User: Which surface of this dirigent protein from Nepetoideae does the nanobody cover?

Target: MARKLMLFHMLMALSMLTARLEARGKFPIVHFIDAMSRPIDLHIRSGGLSSSAQLQPGQDYGMRLKVDDVHSVMSVCGSTFASFNAYEPARDKGYAAVFWRGSYKGFYMSHNKVHWNLVARWEYE

Starting nanobody: QVQLVESGGGLVQAGGSLRLSCAASGSFSYIIIMGWYRQAPGKERELVAAIRSFGRTNYADSVKGRFTISRDNAKNTVYLQMNSLKPEDTAVYYCNFLIVIREGGRNRMKRYWGKGTPVTVSS

This is the structural model for those sequences.
Amino acid sequence: MARKLMLFHMLMALSMLTARLEARGKFPIVHFIDAMSRPIDLHIRSGGLSSSAQLQPGQDYGMRLKVDDVHSVMSVCGSTFASFNAYEPARDKGYAAVFWRGSYKGFYMSHNKVHWNLVARWEYE
Amino acid sequence: QVQLVESGGGLVQAGGSLRLSCAASGSFSYIIIMGWYRQAPGKERELVAAIRSFGRTNYADSVKGRFTISRDNAKNTVYLQMNSLKPEDTAVYYCNFLIVIREGGRNRMKRYWGKGTPVTVSS
Repeated sequence: MARKLMLFHMLMALSMLTARLEARGKFPIVHFIDAMSRPIDLHIRSGGLSSSAQLQPGQDYGMRLKVDDVHSVMSVCGSTFASFNAYEPARDKGYAAVFWRGSYKGFYMSHNKVHWNLVARWEYE
Repeated sequence: QVQLVESGGGLVQAGGSLRLSCAASGSFSYIIIMGWYRQAPGKERELVAAIRSFGRTNYADSVKGRFTISRDNAKNTVYLQMNSLKPEDTAVYYCNFLIVIREGGRNRMKRYWGKGTPVTVSS
């Protein structure tokens, strides 16, 4: 009885520690989805940090956040661009993910991949 | 507020090589496309080569296999390596960048041209 109870508590403590360690990386994952027939360029900035990625048609690129701050995006497709905030603490904190779908009209946003809002249209010269 | 400075043109014999450079200076957010155009006397300006930020290139058919475009993003510079030059490559070469700048709190996409650098290929 006592050995089984101690093992149970040790396993529960390890499970909770594992959950705490996983939660430490607990900003939403920001997904960028290329729903076009062409590559989409992403240029991402937050504070003084920057990164870039190119999506291929059909690609879903997941980005983990390093800071809980606004992440702005300049996206390029062909000779057009779109800009939007891919992560905003007030909008997105508390969700597991933020999804951005690059389509012919522009970028749609969703927290659940079911309800999509057009947020940024492609702009031309 | 943005200037493009070309260099590397000149006179060269057929079969020779030249390397053109063009650097952007000034205030801008991001360079989308770097490219080279040329205009020979009595002809319309034509695209020679273009390169995007992730390295995808586009070449005119008349230069494929002989010219190579490259970019150095840290220096905001584009290069055109021109090999196996022919007299028909004689033209003024212009660099052209498609750039996102910030004006009045908005991002705007604008195209900038260099002043041109002459290239003469003698037979």

Expert: Mostly strands, around target D41, H43, S52 to Q54, M74, V76 and F81, plus loop residues G78 and E125. Numbering is sequential along each chain, not an antibody scheme. All structures and binding outcomes here are computed, not measured.

User: The first mutant changes the nanobody's CDR3: I to S at position 101, N to L at 107 and M to L at 109. What happens?

Expert: Predicted binding is reduced. Binder M109 originally rests against target S79, F81 and E125, but the mutant has no reliable pose, so the cause is unclear.

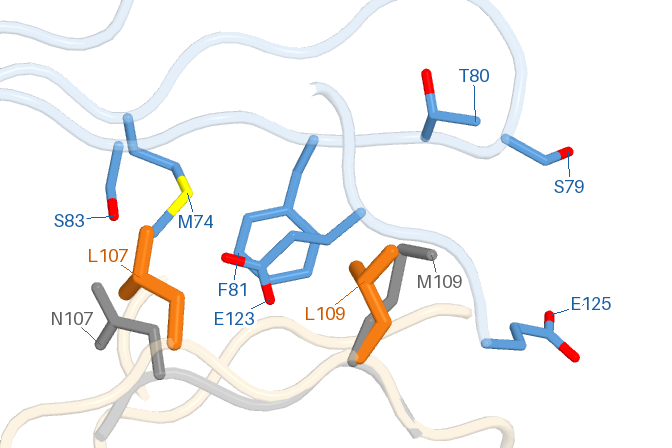
Positions 107 and 109 changing to L, overlaid on the earlier pose near target M74 and F81, with old side chains gray, new ones orange and target residues blue. Throughout, dashed lines are the polar contacts of just the one model drawn; the description keeps to bonds found in a majority of the models.

User: What about Y to S at position 30, R to D at 52 and R to Y at 56?

Expert: A predicted loss, with no dependable pose. The changes remove binder Y30's ring from target H43 and replace R52, which hydrogen-bonds to the target's G78 backbone. Either could matter.

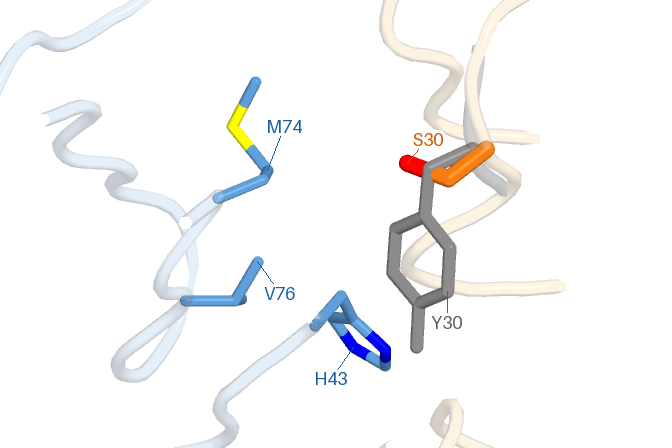
Y to S at position 30, overlaid on the earlier pose near target H43.

User: And S to Y at position 29, R to E at 56 and N to L at 107?

Expert: These are predicted to boost binding greatly, making this the baseline. Three marginal residues now engage: binder Y29 meets target M74, E56 hydrogen-bonds to target Q54, and L107 lies against target F81. Covering greasy side chains plausibly helps, though no single change can be credited.

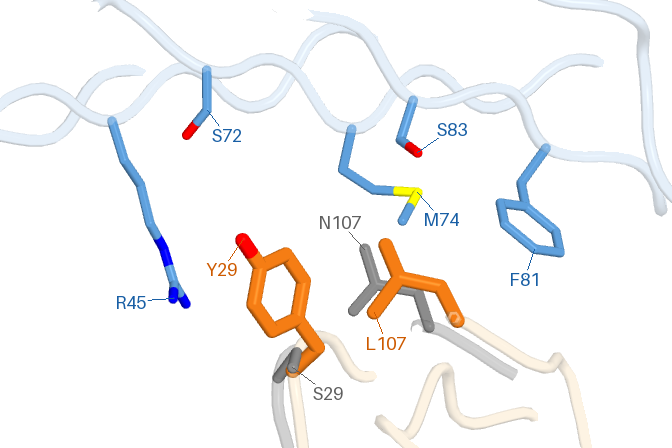
S to Y at position 29 and N to L at 107, near target M74 and F81.

User: Y to R at position 30, R to K at 52 and R to T at 108?

Expert: Predicted binding is sharply reduced, and the pose is uncertain. Binder Y30 sits against target H43, R45 and M74, where another positive charge may be unwelcome, but R52 is also replaced.

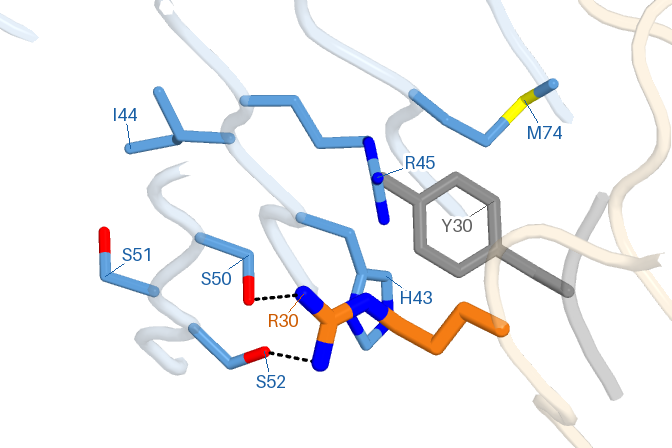
Y to R at position 30, near target H43, R45 and M74.

User: F to I at position 54, alone?

Expert: That is predicted to diminish binding. This CDR2 ring spans target D41, S52, A53 and Q54, while isoleucine keeps only D41, and binder E56 loses its hydrogen bond. A flat ring seems to cover these strands better.

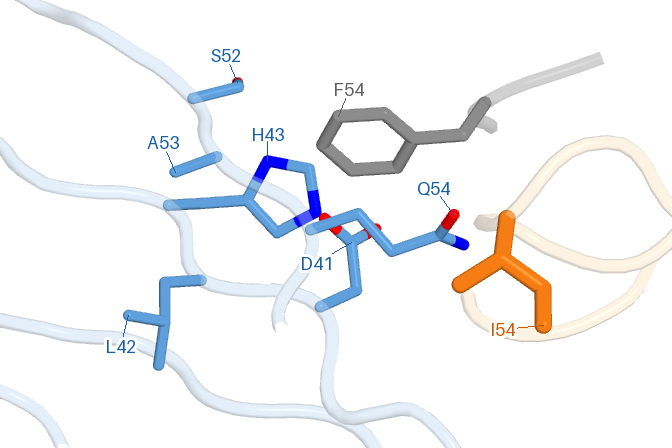
F to I at position 54, near target D41 and Q54.

User: R to E at position 102 with M to L at 109?

Expert: Predicted binding is improved, giving a new baseline. The pose shifts: binder L109 contacts target M74 and F81, and L107 moves onto target S72, V73 and M74. Binder E102 only grazes target R45. Better hydrophobic fit or charge matching could be responsible.

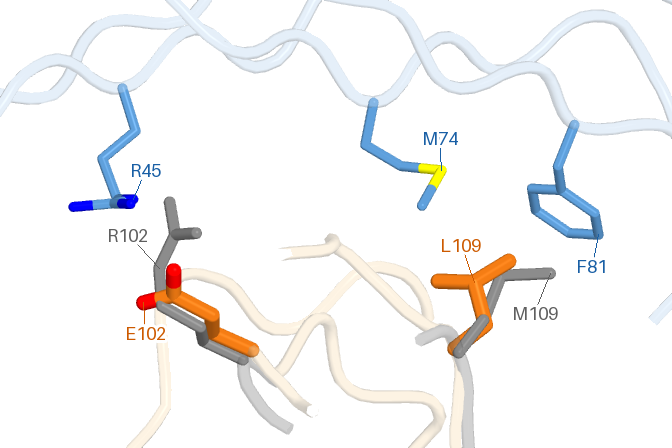
M to L at position 109 and R to E at 102, with the old binder overlaid on the new pose near target R45, M74 and F81.

User: Y to I at position 29 and F to Y at 54?

Expert: The pair is predicted to be harmful. Binder I29 still touches target R45 but cannot keep tyrosine's hydrogen bond. Y54 gains one to the target's A53 backbone while losing S52, apparently without making up the difference.

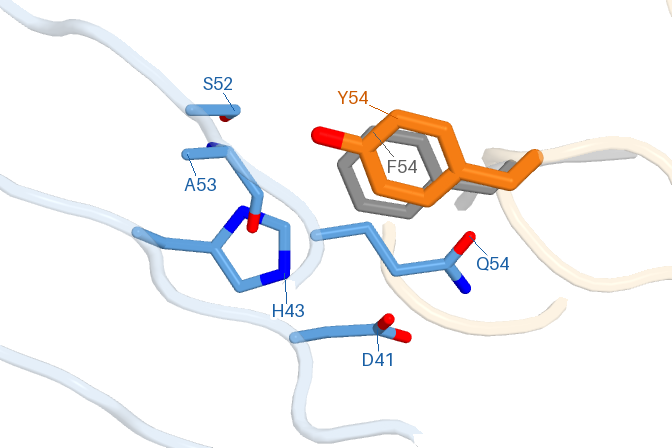
F to Y at position 54, near target S52, A53 and Q54.

User: R to T at position 52 and L to S at 107?

Expert: A large predicted loss. Binder T52 lacks the bond to target G78, and S107 leaves target S72 to M74 for F81 as the pose moves. Both side chains may be too short.

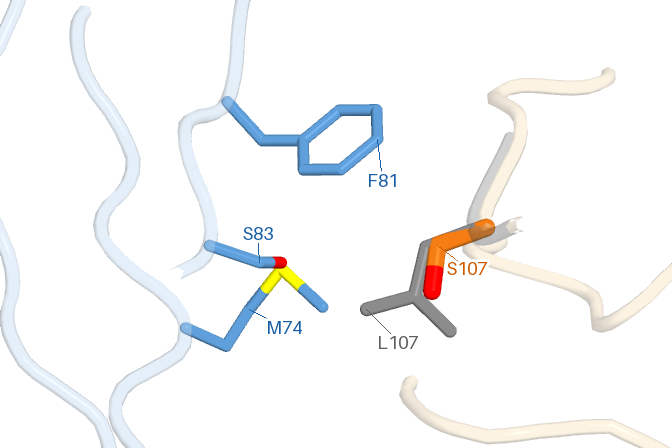
L to S at position 107, with the old binder overlaid on the new pose near target M74 and F81.

User: Y to F at position 30?

Expert: A large predicted gain, and this becomes the baseline. In the current pose, binder Y30 touches only target H43, whereas F30 also reaches I44, R45 and S50. Dropping the hydroxyl probably lets this CDR1 ring settle closer without burying a polar group.

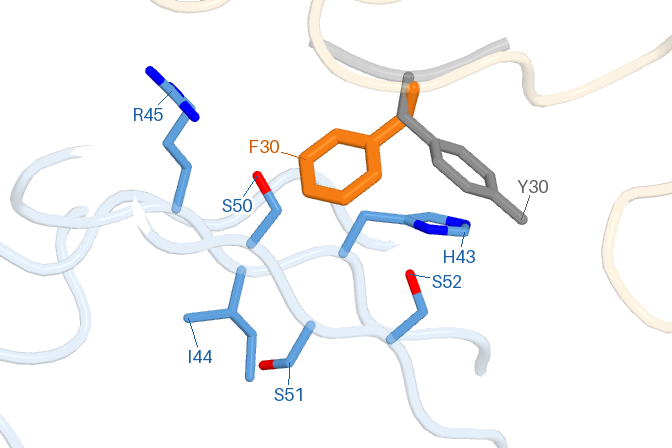
Y to F at position 30, near target H43, I44, R45 and S50.

User: R to N at position 52?

Expert: Predicted binding falls steeply. Asparagine only brushes target D41, the bond to target G78 disappears, and binder I32 loses target V76. This single change suggests that arginine's reach to the backbone matters.

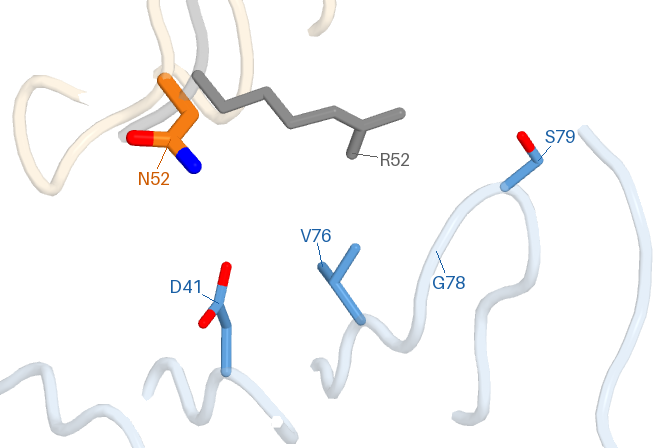
R to N at position 52, near target D41 and G78.

User: I to L at position 32, E to D at 56 and L to K at 98?

Expert: Together they are predicted to be very harmful. Binder K98 adds a salt bridge to target E125, but L32 trades target V76 for F81, and L109 loses target M74. Position 56 has no steady contact either way. Disturbed hydrophobic packing may outweigh the new charge pair.

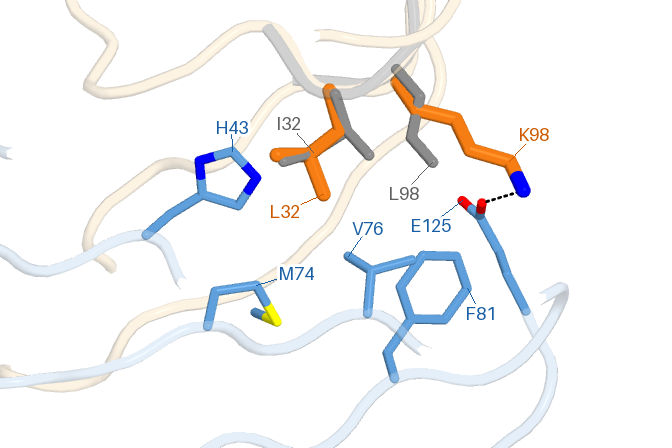
I to L at position 32 and L to K at 98, near target V76, F81 and E125.

User: Y to S at position 29, L to A at 109 and R to D at 111?

Expert: Predicted binding is greatly reduced. Binder S29 hardly reaches target R45, and A109 gives up leucine's close fit with target M74 and F81. D111 replaces a salt bridge to target E125 with a like charge, which probably repels.

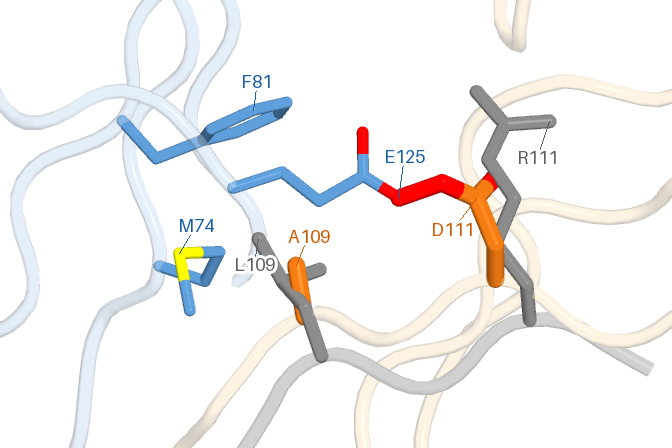
L to A at position 109 and R to D at 111, near target M74, F81 and E125.

User: F to L at position 54?

Expert: This is predicted to diminish binding considerably. Leucine keeps only target Q54, although binder R52 gains a salt bridge to target D41. As with isoleucine, being hydrophobic seems insufficient.

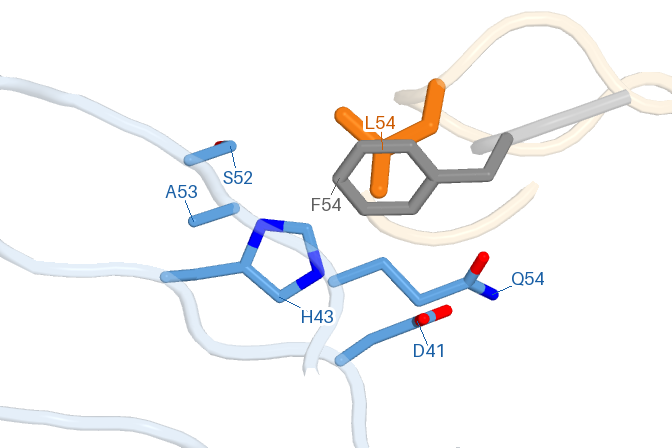
F to L at position 54, near target D41 and Q54.

User: F to W at position 54?

Expert: The predicted loss is large. Tryptophan keeps phenylalanine's partners and adds a hydrogen bond to target D41, so the contacts do not explain it. The site may need a ring of just the right size.

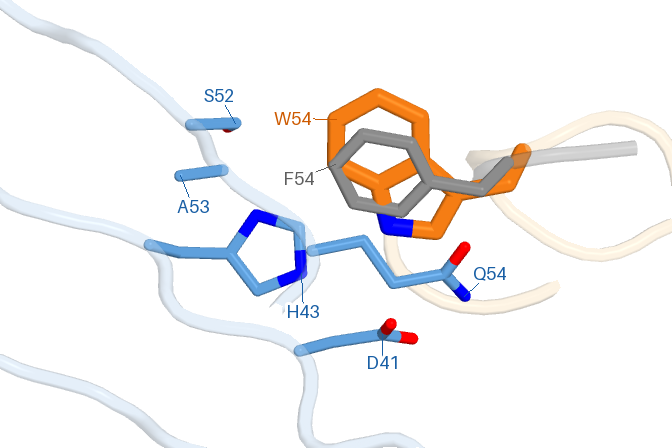
F to W at position 54, near target D41, S52, A53 and Q54.

User: F to L at position 30?

Expert: Predicted binding drops sharply. Leucine retains only target H43, the pose shifts, and binder Y29 and I32 lose target R45 and H43, respectively. The ring appears to steady its CDR1 neighbours too.

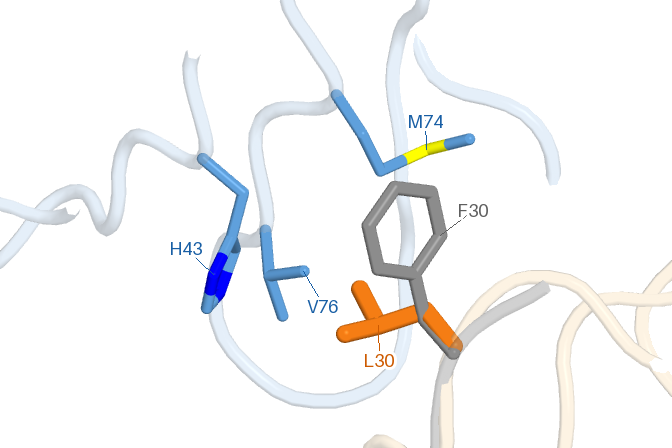
F to L at position 30, with the old binder overlaid on the new pose near target H43.

User: S to M at position 53 and L to W at 98?

Expert: These bring a large predicted loss. Binder M53 gains target H43, but W98 loses target F81, and binder R111's salt bridge to target E125 breaks. Tryptophan may crowd that corner.

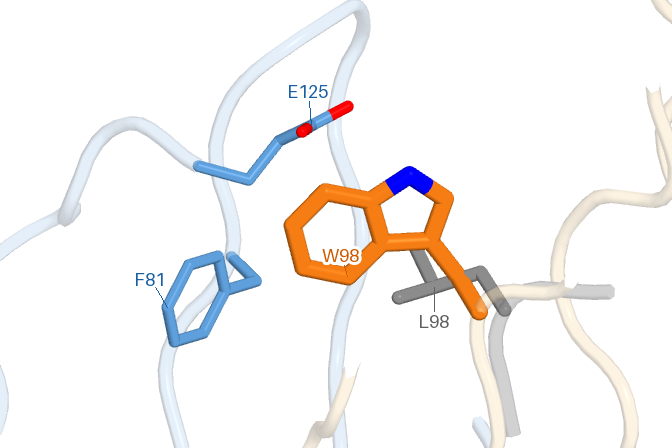
L to W at position 98, near target F81 and E125.

User: Which design comes out best overall?

Expert: The baseline carrying Y29, F30, E56, E102, L107 and L109. Its predicted binding is greatly improved over the start, with a confidently modelled interface.

Final nanobody: QVQLVESGGGLVQAGGSLRLSCAASGSFYFIIIMGWYRQAPGKERELVAAIRSFGETNYADSVKGRFTISRDNAKNTVYLQMNSLKPEDTAVYYCNFLIVIEEGGRLRLKRYWGKGTPVTVSS

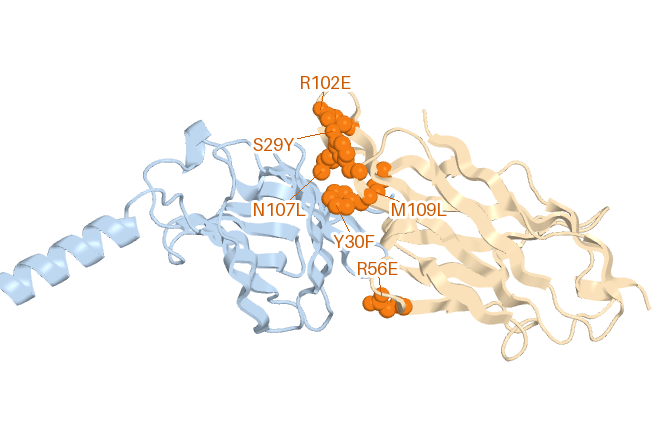
The final complex, with the target pale blue, the binder pale orange and side chains differing from the start as orange spheres.

User: So what does this target want?

Expert: The predictions favor phenylalanine at binder position 30, against target H43 to R45 and S50, and at 54, across target D41 and S52 to Q54. They also favor arginine at 52, reaching the target's G78 backbone. Single changes support all three.

With less direct evidence, they favor aliphatic side chains at binder positions 32, 98, 100, 107 and 109 over the target surface around M74, V76 and F81, along with Y29 against target R45 and R111 paired with target E125.

They argue against replacing either phenylalanine with an aliphatic residue or a bulkier ring, shortening the side chain at 52, placing an acid beside target E125, or trading hydrophobic fit for an extra polar contact.